The target is a potassium channel family protein from Desulforamulus profundi.

Target sequence: MEKAGIKYAQSVISALPDDADNILITMAAKDLNKNIRVVTRVNRKENEARLKRAGADWVITVGFTGGAHLAMAAVKPATIDFVKKILDWNNYDVKLEEFQVEEQCTLANRKIRETGLRETYGIQIMAIVRNDVTMANPSPEEVFLPGDVVIAFGTAEGLGRLESCMGISCPMKPLKVNRPVVPGSAAEQGRVI

Starting binder: SRFYDLLLVIFADDVETVTATRRGNRVEINFQYLGHRIVIIFDFKNAPDEGKELTEEDLENLKEALLALFELMKEIAREEAEEESS

Here is the predicted structure of the unmutated complex.
């Protein structure tokens, strides 16, 4: 287990398929960082107590989230594909950028599916921020409105082509570059999203 | 939709960029939410090679990891709201 990330993290999620590995990671994480919050997966219920004794603060039993399973079953293949791309990001020239929809923007007042962003530019719309409410992975039927802040994921080439097509009215900005360390936003209210 | 709520938090204006590091079958994802640095560790059953699809088991493991992250982010948000109230 690599030491640098865990040593300075406030939380670790250990979601390995083998309960023994999750126990080992929990113990190692607490040894490296006594204050770390450990959230871990358990596959066999009898190991829940072992994980808690090893220092796990939360133990999530596979299948416990029946309602969440229903929600995850509704998760579209595009969302899973996005997670795969994040996992491979060290090998790709991809970016997360944001832009605000202006009234003159070519995207304004169009449905996401009508813009062809994925097919034409290879761009995934990750979120729309509207009236301080963030809509993650918005429906393809959702309409871009003036004032929206759009968070987009794609290659530097695809995002650059989209920016050129939108013109000067919708300049893209990088969200942030790599880790670590910026204090969390006081404006963020996870419960609202 | 809970996965979508997680993406919302990841990409808010003040969120640090998401990075991922892979060593063999094990993946570490590092990101920051509300000033909390979070590391997610999970394995693929088979190391993802270029051009290979994840197995159904790998996809299920990813789903469980993302659900766990969502629950952690909700708790962090609750804790930050309580600190502001005190």
């Amino acid at each position: 287990m690599e030491k640098a990330g865990i040593k300075y993290a406030q939380s670790v999620i250990s979601a390995l398929p083998d309960d023994a590995d999750n126990i080992l990671i929990t113990m190692a994480a607490k040894d490296l960082n006594k204050n770390i919050r450990v959230v871990t997966r358990v596959n066999r219920k009898e190991n829940e107590a072992r994980l808690k004794r090893a220092g796990a603060d939360w133990v999530i039993t596979v299948g416990f989230t029946g309602g969440a399973h229903l929600a995850m079953a509704a998760v579209k293949p595009a969302t899973i594909d996005f997670v795969k791309k994040i996992l491979d990001w060290n090998n790709y020239d991809v970016k997360l950028e944001e832009f605000q929809v202006e009234e003159q923007c070519t995207l304004a007042n169009r449905k996401i599916r009508e813009t062809g962003l994925r097919e034409t530019y290879g761009i995934q719309i990750m979120a729309i921020v509207r009236n301080d409410v963030t809509m993650a992975n918005p429906s393809p039927e959702e309409v871009f409105l003036p004032g929206d802040v759009v968070i987009a994921f794609g290659t530097a080439e695809g995002l650059g082509r989209l920016e050129s097509c939108m013109g000067i009215s919708c300049p893209m900005k990088p969200l942030k570059v790599n880790r670590p360390v910026v204090p969390g936003s006081a404006a963020e209210q996870g419960r609202v999203i | 939709s809970r996965f979508y709520d997680l993406l919302l938090v990841i990409f808010a204006d003040d969120v640090e960029t998401v990075t991922a590091t892979r060593r063999g079958n094990r993946v570490e994802i590092n990101f920051q939410y509300l000033g909390h640095r979070i590391v997610i560790i999970f394995d693929f059953k088979n190391a993802p090679d270029e051009g290979k699809e994840l197995t159904e088991e790998d996809l299920e493991n990813l789903k469980e990891a993302l659900l766990a992250l969502f629950e952690l982010m909700k708790e962090i948000a609750r804790e930050e709201a309580e600190e502001e109230s005190s």

Every structure and binding outcome described here was predicted by computation, not measured.

## Variant 1

The binder edits D to M at position 14, E to K at 57 and K to R at 63 together underperformed the starting design in silico. Only K63, on the binder's helix, had a steady partner, target M72. The variant could not be placed reliably on the target, leaving the cause unclear.

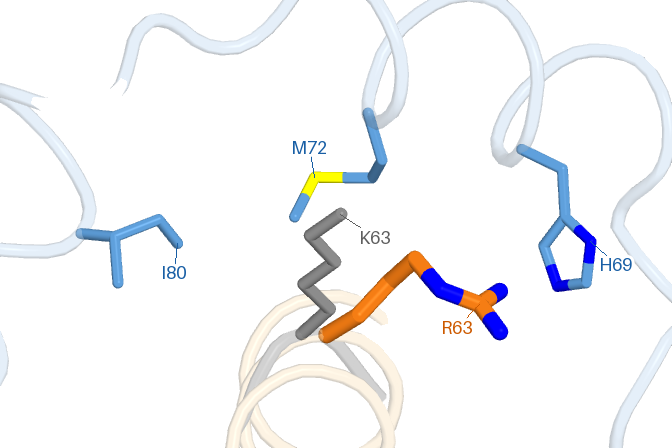
K to R at 63 near target H69, M72 and I80, overlaid on the earlier pose (old side chain gray, new orange, target blue). In every panel, a dashed line is a polar contact in that particular model; the text counts only contacts that most of the models share.

## Variant 2

L to K at position 59 performed on a par with the starting design. Neither side chain at this helix position touched the target consistently, which may explain the tolerance. The starting design remained the current lead.

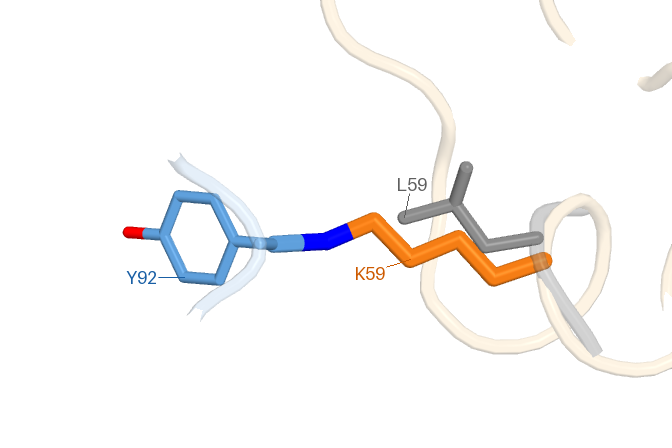
L to K at 59, with target Y92.

## Variant 3

F to Y at position 70 outperformed the starting design in silico and became the current lead. Neither ring made steady target contact, so the added hydroxyl had no evident partner. The binder shifted and its R26 now lay against target L16, but the reason for the gain remained uncertain.

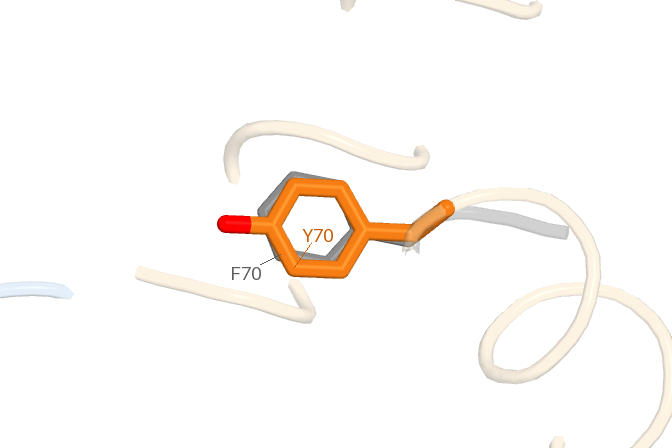
F to Y at 70, with no target residue close enough to draw.

## Variant 4

With R to Q at position 37 and N to K at 61, the design greatly underperformed the current lead. Binder R37, on the third strand, had paired with the backbone of target Q10 and S11, while helix residue N61 had hydrogen-bonded to target R41. No dependable pose emerged. Lysine might have repelled that arginine, though neither edit was tested alone.

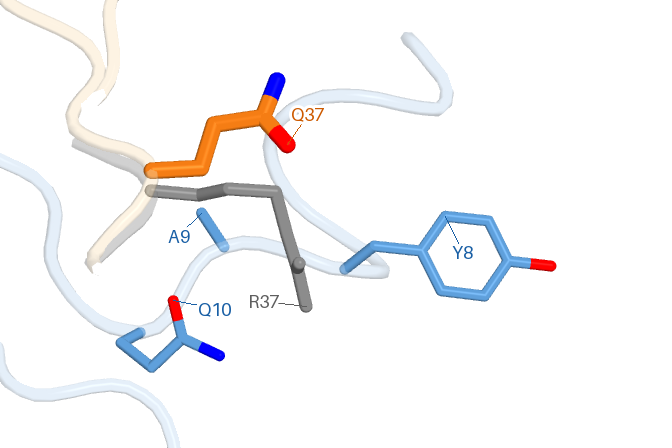
R to Q at 37, overlaid on the earlier pose beside target Y8, A9 and Q10.

## Variant 5

F to R at position 3, L to M at 8, L to F at 69 and E to I at 80 underperformed in silico by a wide margin. Of the original residues, only helix residue L69 had a consistent contact, with target I13. The variant's placement was too uncertain to explain the loss.

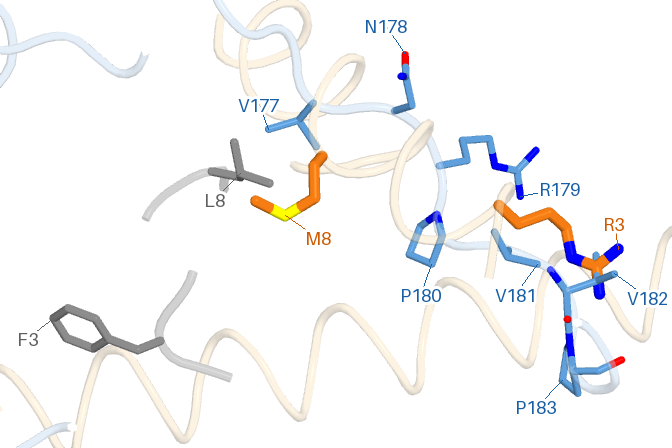
L to M at 8 and F to R at 3, overlaid on the earlier pose near target V177 through P183.

## Variant 6

Combining F to E at position 3, N to E at 61 and E to Y at 71 underperformed the current lead. Position 3 stayed unengaged, binder E61 formed a salt bridge with target R41, and Y71 rested on target W58, I60 and M72. However, the binder moved, its L62 left target V83, and its E53 approached the like-charged target D93. These changes may have outweighed the attractive new contacts.

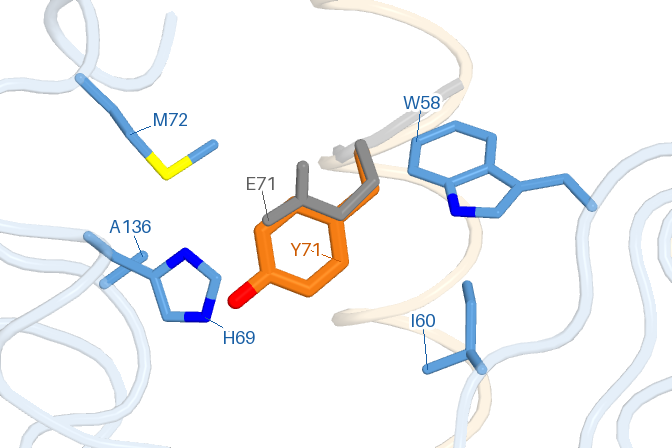
E to Y at 71, with target W58, I60, H69, M72 and A136.

## Variant 7

F to E at position 11, R to G at 37 and E to I at 64 outperformed the current lead in silico and were carried forward. Loop position 11 gave up its contact with target F82. G37 kept the backbone hydrogen bonds to target Q10 and S11, suggesting that strand pairing did not need the arginine. On the helix, I64 lay against target R41 and V62 as glutamate had, and its hydrocarbon may have suited the valine better. No single edit could be credited.

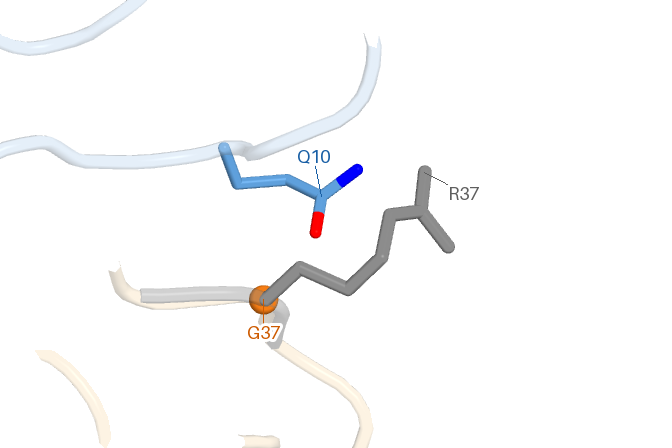
R to G at 37, beside target Q10.

## Variant 8

L to R at position 6 with E to N at 11 left performance essentially unchanged, and neither was kept. Loop position 6 lost its contact with target W89, while 11 went from grazing target R179 to grazing A78. Neither position appeared to anchor the interface.

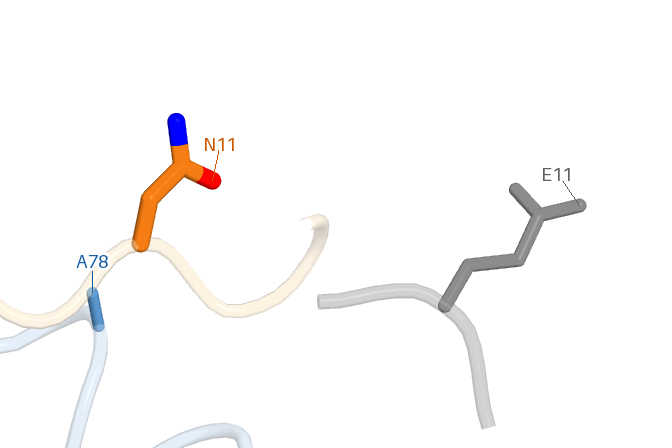
E to N at 11, beside target A78.

## Variant 9

L to F at position 69, this time alone, roughly matched the current lead and was not adopted. The ring kept leucine's contact with target I13 and exchanged F82 for T79. This largely hydrophobic site seemed to accept either side chain.

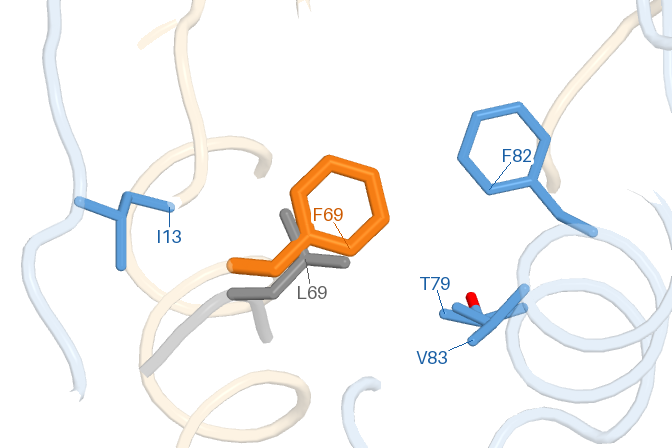
L to F at 69, among target I13, T79, F82 and V83.

## Variant 10

R to M at position 26 and E to Y at 79 underperformed in silico. On the second strand, M26 still touched target L16 but could not reproduce arginine's salt bridge to target D21. Helix position 79 likewise lost its bridge to target R37. Removing these charge pairs plausibly caused the decline.

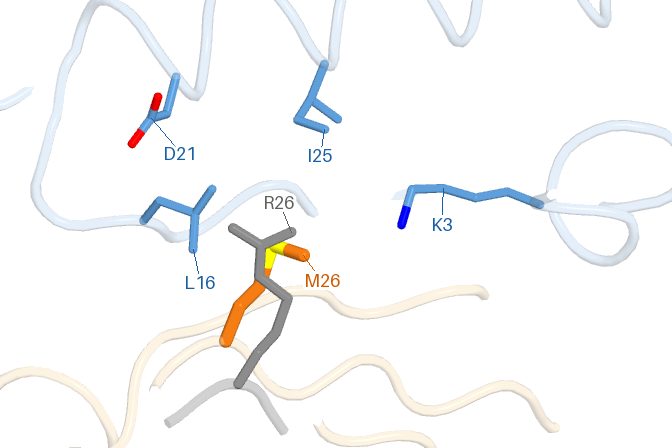
R to M at 26, with target K3, L16, D21 and I25.

## Variant 11

A to M at position 68, paired with E to Q at 75, outperformed the current lead and replaced it. Alanine had scarcely reached the target's strands from the binder's helix, whereas methionine settled against target I13, A15, V39, T40, R41 and I60. Position 75 stayed on target W58. Filling a mostly hydrophobic space with a long, flexible side chain was the likelier explanation, although the edits were not separated.

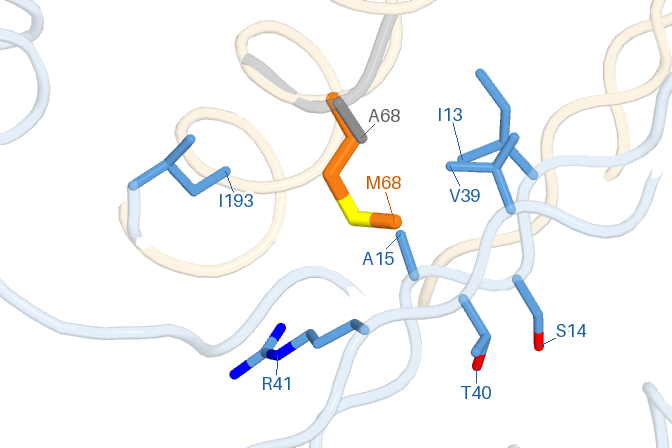
A to M at 68, among target I13, S14, A15, V39, T40, R41 and I193.

## Variant 12

R to K at position 23 and E to W at 79 made no clear difference in silico and were dropped. K23, on the first strand, preserved the salt bridge to target E2. W79 lay against target R37 instead of pairing with its charge. That bridge thus appeared dispensable, casting more suspicion on position 26 in variant 10.

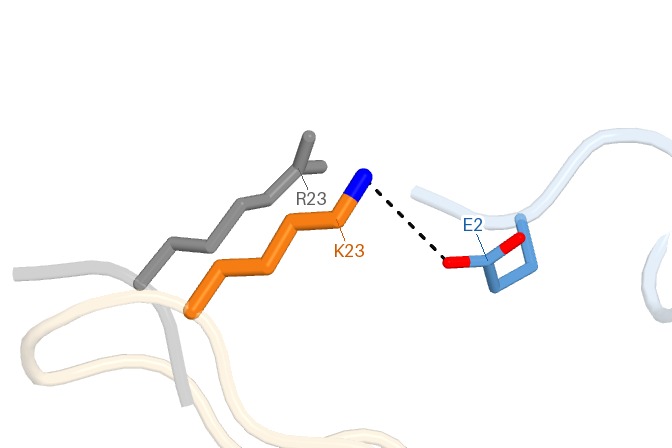
R to K at 23, beside target E2.

## Variant 13

L to R at position 6, E to T at 28, F to Y at 42 and N to G at 46 together outperformed the current lead and were all retained. On the third strand, Y42 hydrogen-bonded to target W89, where phenylalanine had only brushed target A15 and L16. T28 still touched target E2, without glutamate's like charge. In the loops, R6 grazed target R179, and G46 lost asparagine's backbone hydrogen bond to target Y92. The new bond and reduced repulsion may both have helped.

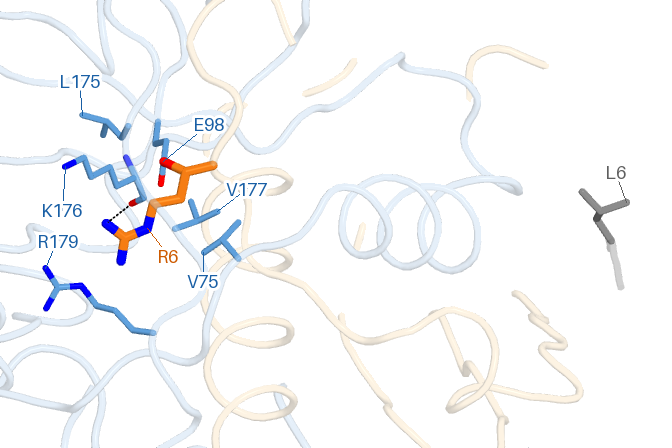
L to R at 6, with target V75, E98, L175, K176, V177 and R179.

## Variant 14

The edits R to W at position 2, R to K at 6 and E to A at 53 performed much like the current lead, which stayed in place. These loop positions had at most faint contacts, 6 with target R179 and 53 with target Y92, so probably little was at stake.

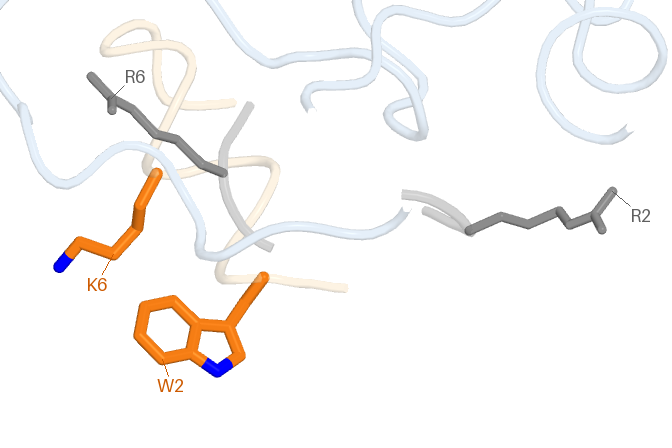
R to K at 6 and R to W at 2, with no target residue near enough to show.

## Variant 15

H to Q at position 36, I to V at 40, K to L at 63 and E to K at 71 underperformed in silico. On the third strand, Q36 lost histidine's hydrogen bond to target S11, while V40 stayed on target I13. On the helix, L63 still touched target M126 but could not make lysine's hydrogen bonds to Q124 and N137. Reversing the charge at 71 removed a salt bridge to target R191. Any of these polar losses could have contributed.

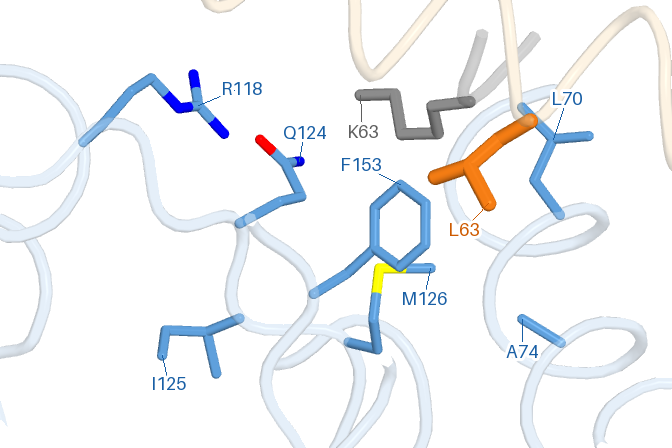
K to L at 63, with target L70, A74, R118, Q124, I125, M126 and F153.

## Variant 16

I to L at position 40 and R to N at 78 came out about level with the current lead and were not kept. Leucine preserved the hydrophobic contact with target I13. The shorter N78, on the helix, no longer reached target P183, at little apparent cost.

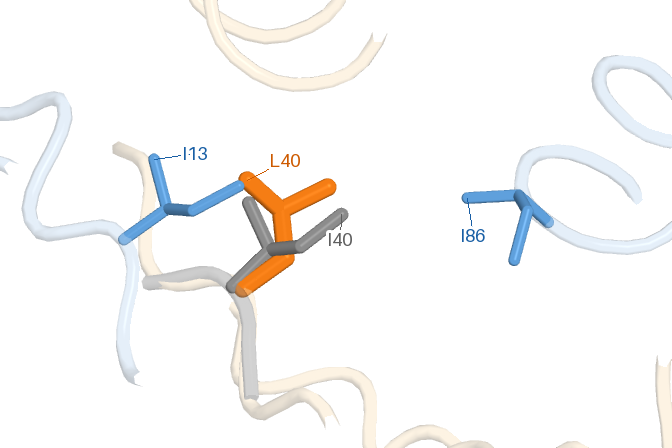
I to L at 40, with target I13 and I86.

## Variant 17

Y to S at position 70 neither outperformed nor underperformed appreciably, and tyrosine stayed. By now Y70 lay against target M72 and A73 and hydrogen-bonded to the A73 backbone, whereas serine only skimmed target T79. New contacts from the shifted binder, including its L8 with target W89, may have compensated.

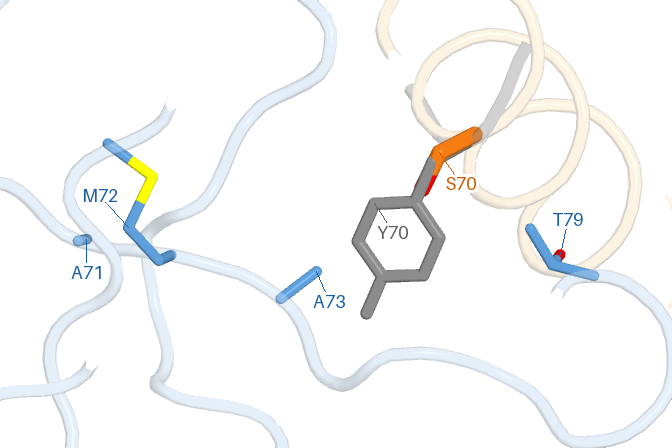
Y to S at 70, with target A71, M72, A73 and T79.

## Variant 18

E to R at position 11, R to H at 22, R to S at 26 and P to F at 48 underperformed heavily in silico. Position 11 lost only faint contacts, but first-strand position 22 left target W89, and S26 gave up the bridge to target D21 and most contact with L16. Loop residue F48 kept target N90 but lost Y92, as did binder A47. The decline may have reflected these combined losses.

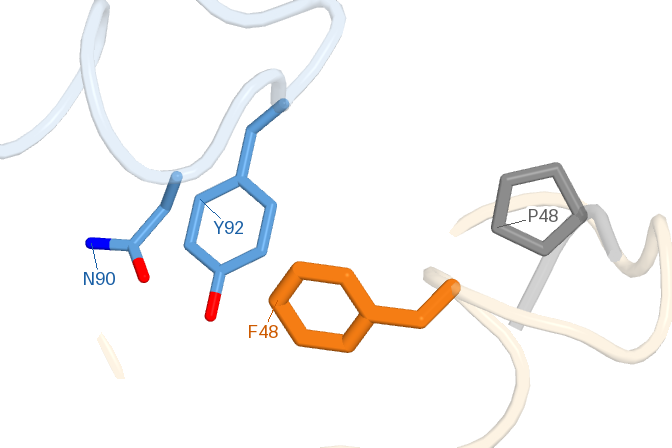
P to F at 48, with target N90 and Y92.

## What the predictions favored

Variant 13 was the best design overall, far outperforming the start in silico with a confidently predicted interface.

Final binder: SRFYDRLLVIEADDVETVTATRRGNRVTINFQYLGHGIVIIYDFKGAPDEGKELTEEDLENLKIALLMLYELMKQIAREEAEEESS

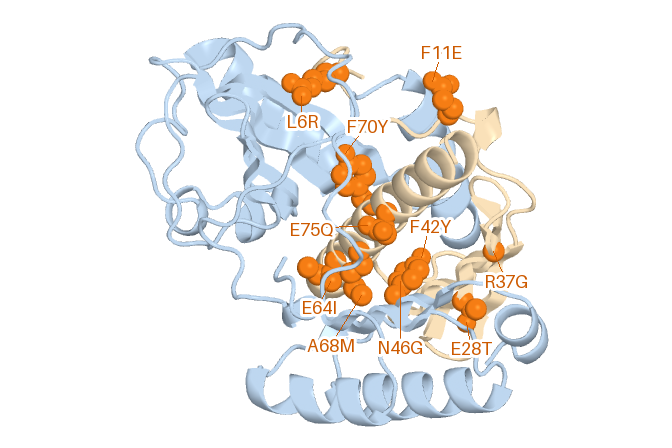
The final complex, with the target pale blue, the binder pale orange and side chains changed from the start as orange spheres.

The predictions favored a binder strand pairing its backbone, at 37, 39 and 41, with target Q10 through A15. Glycine sufficed at 37. Hydrophobic side chains at binder 40, 68, 69 and 72 covered target I13 and its neighbors, with methionine at 68 and room for leucine or phenylalanine at 69. Binder I64 met target V62 and R41, while F44 and P48 lay against target N90 and Y92.

Around this core, the favored designs had matched polar partners: binder R26 with target D21, H36 with S11, Y42 with W89, N61 with R41, K63 with Q124 and N137, and E71 with R191. Every variant replacing R26, N61, K63 or E71 underperformed, although always alongside other edits. The predictions therefore argued against disturbing those partners, and against judging an edit by its new contacts alone.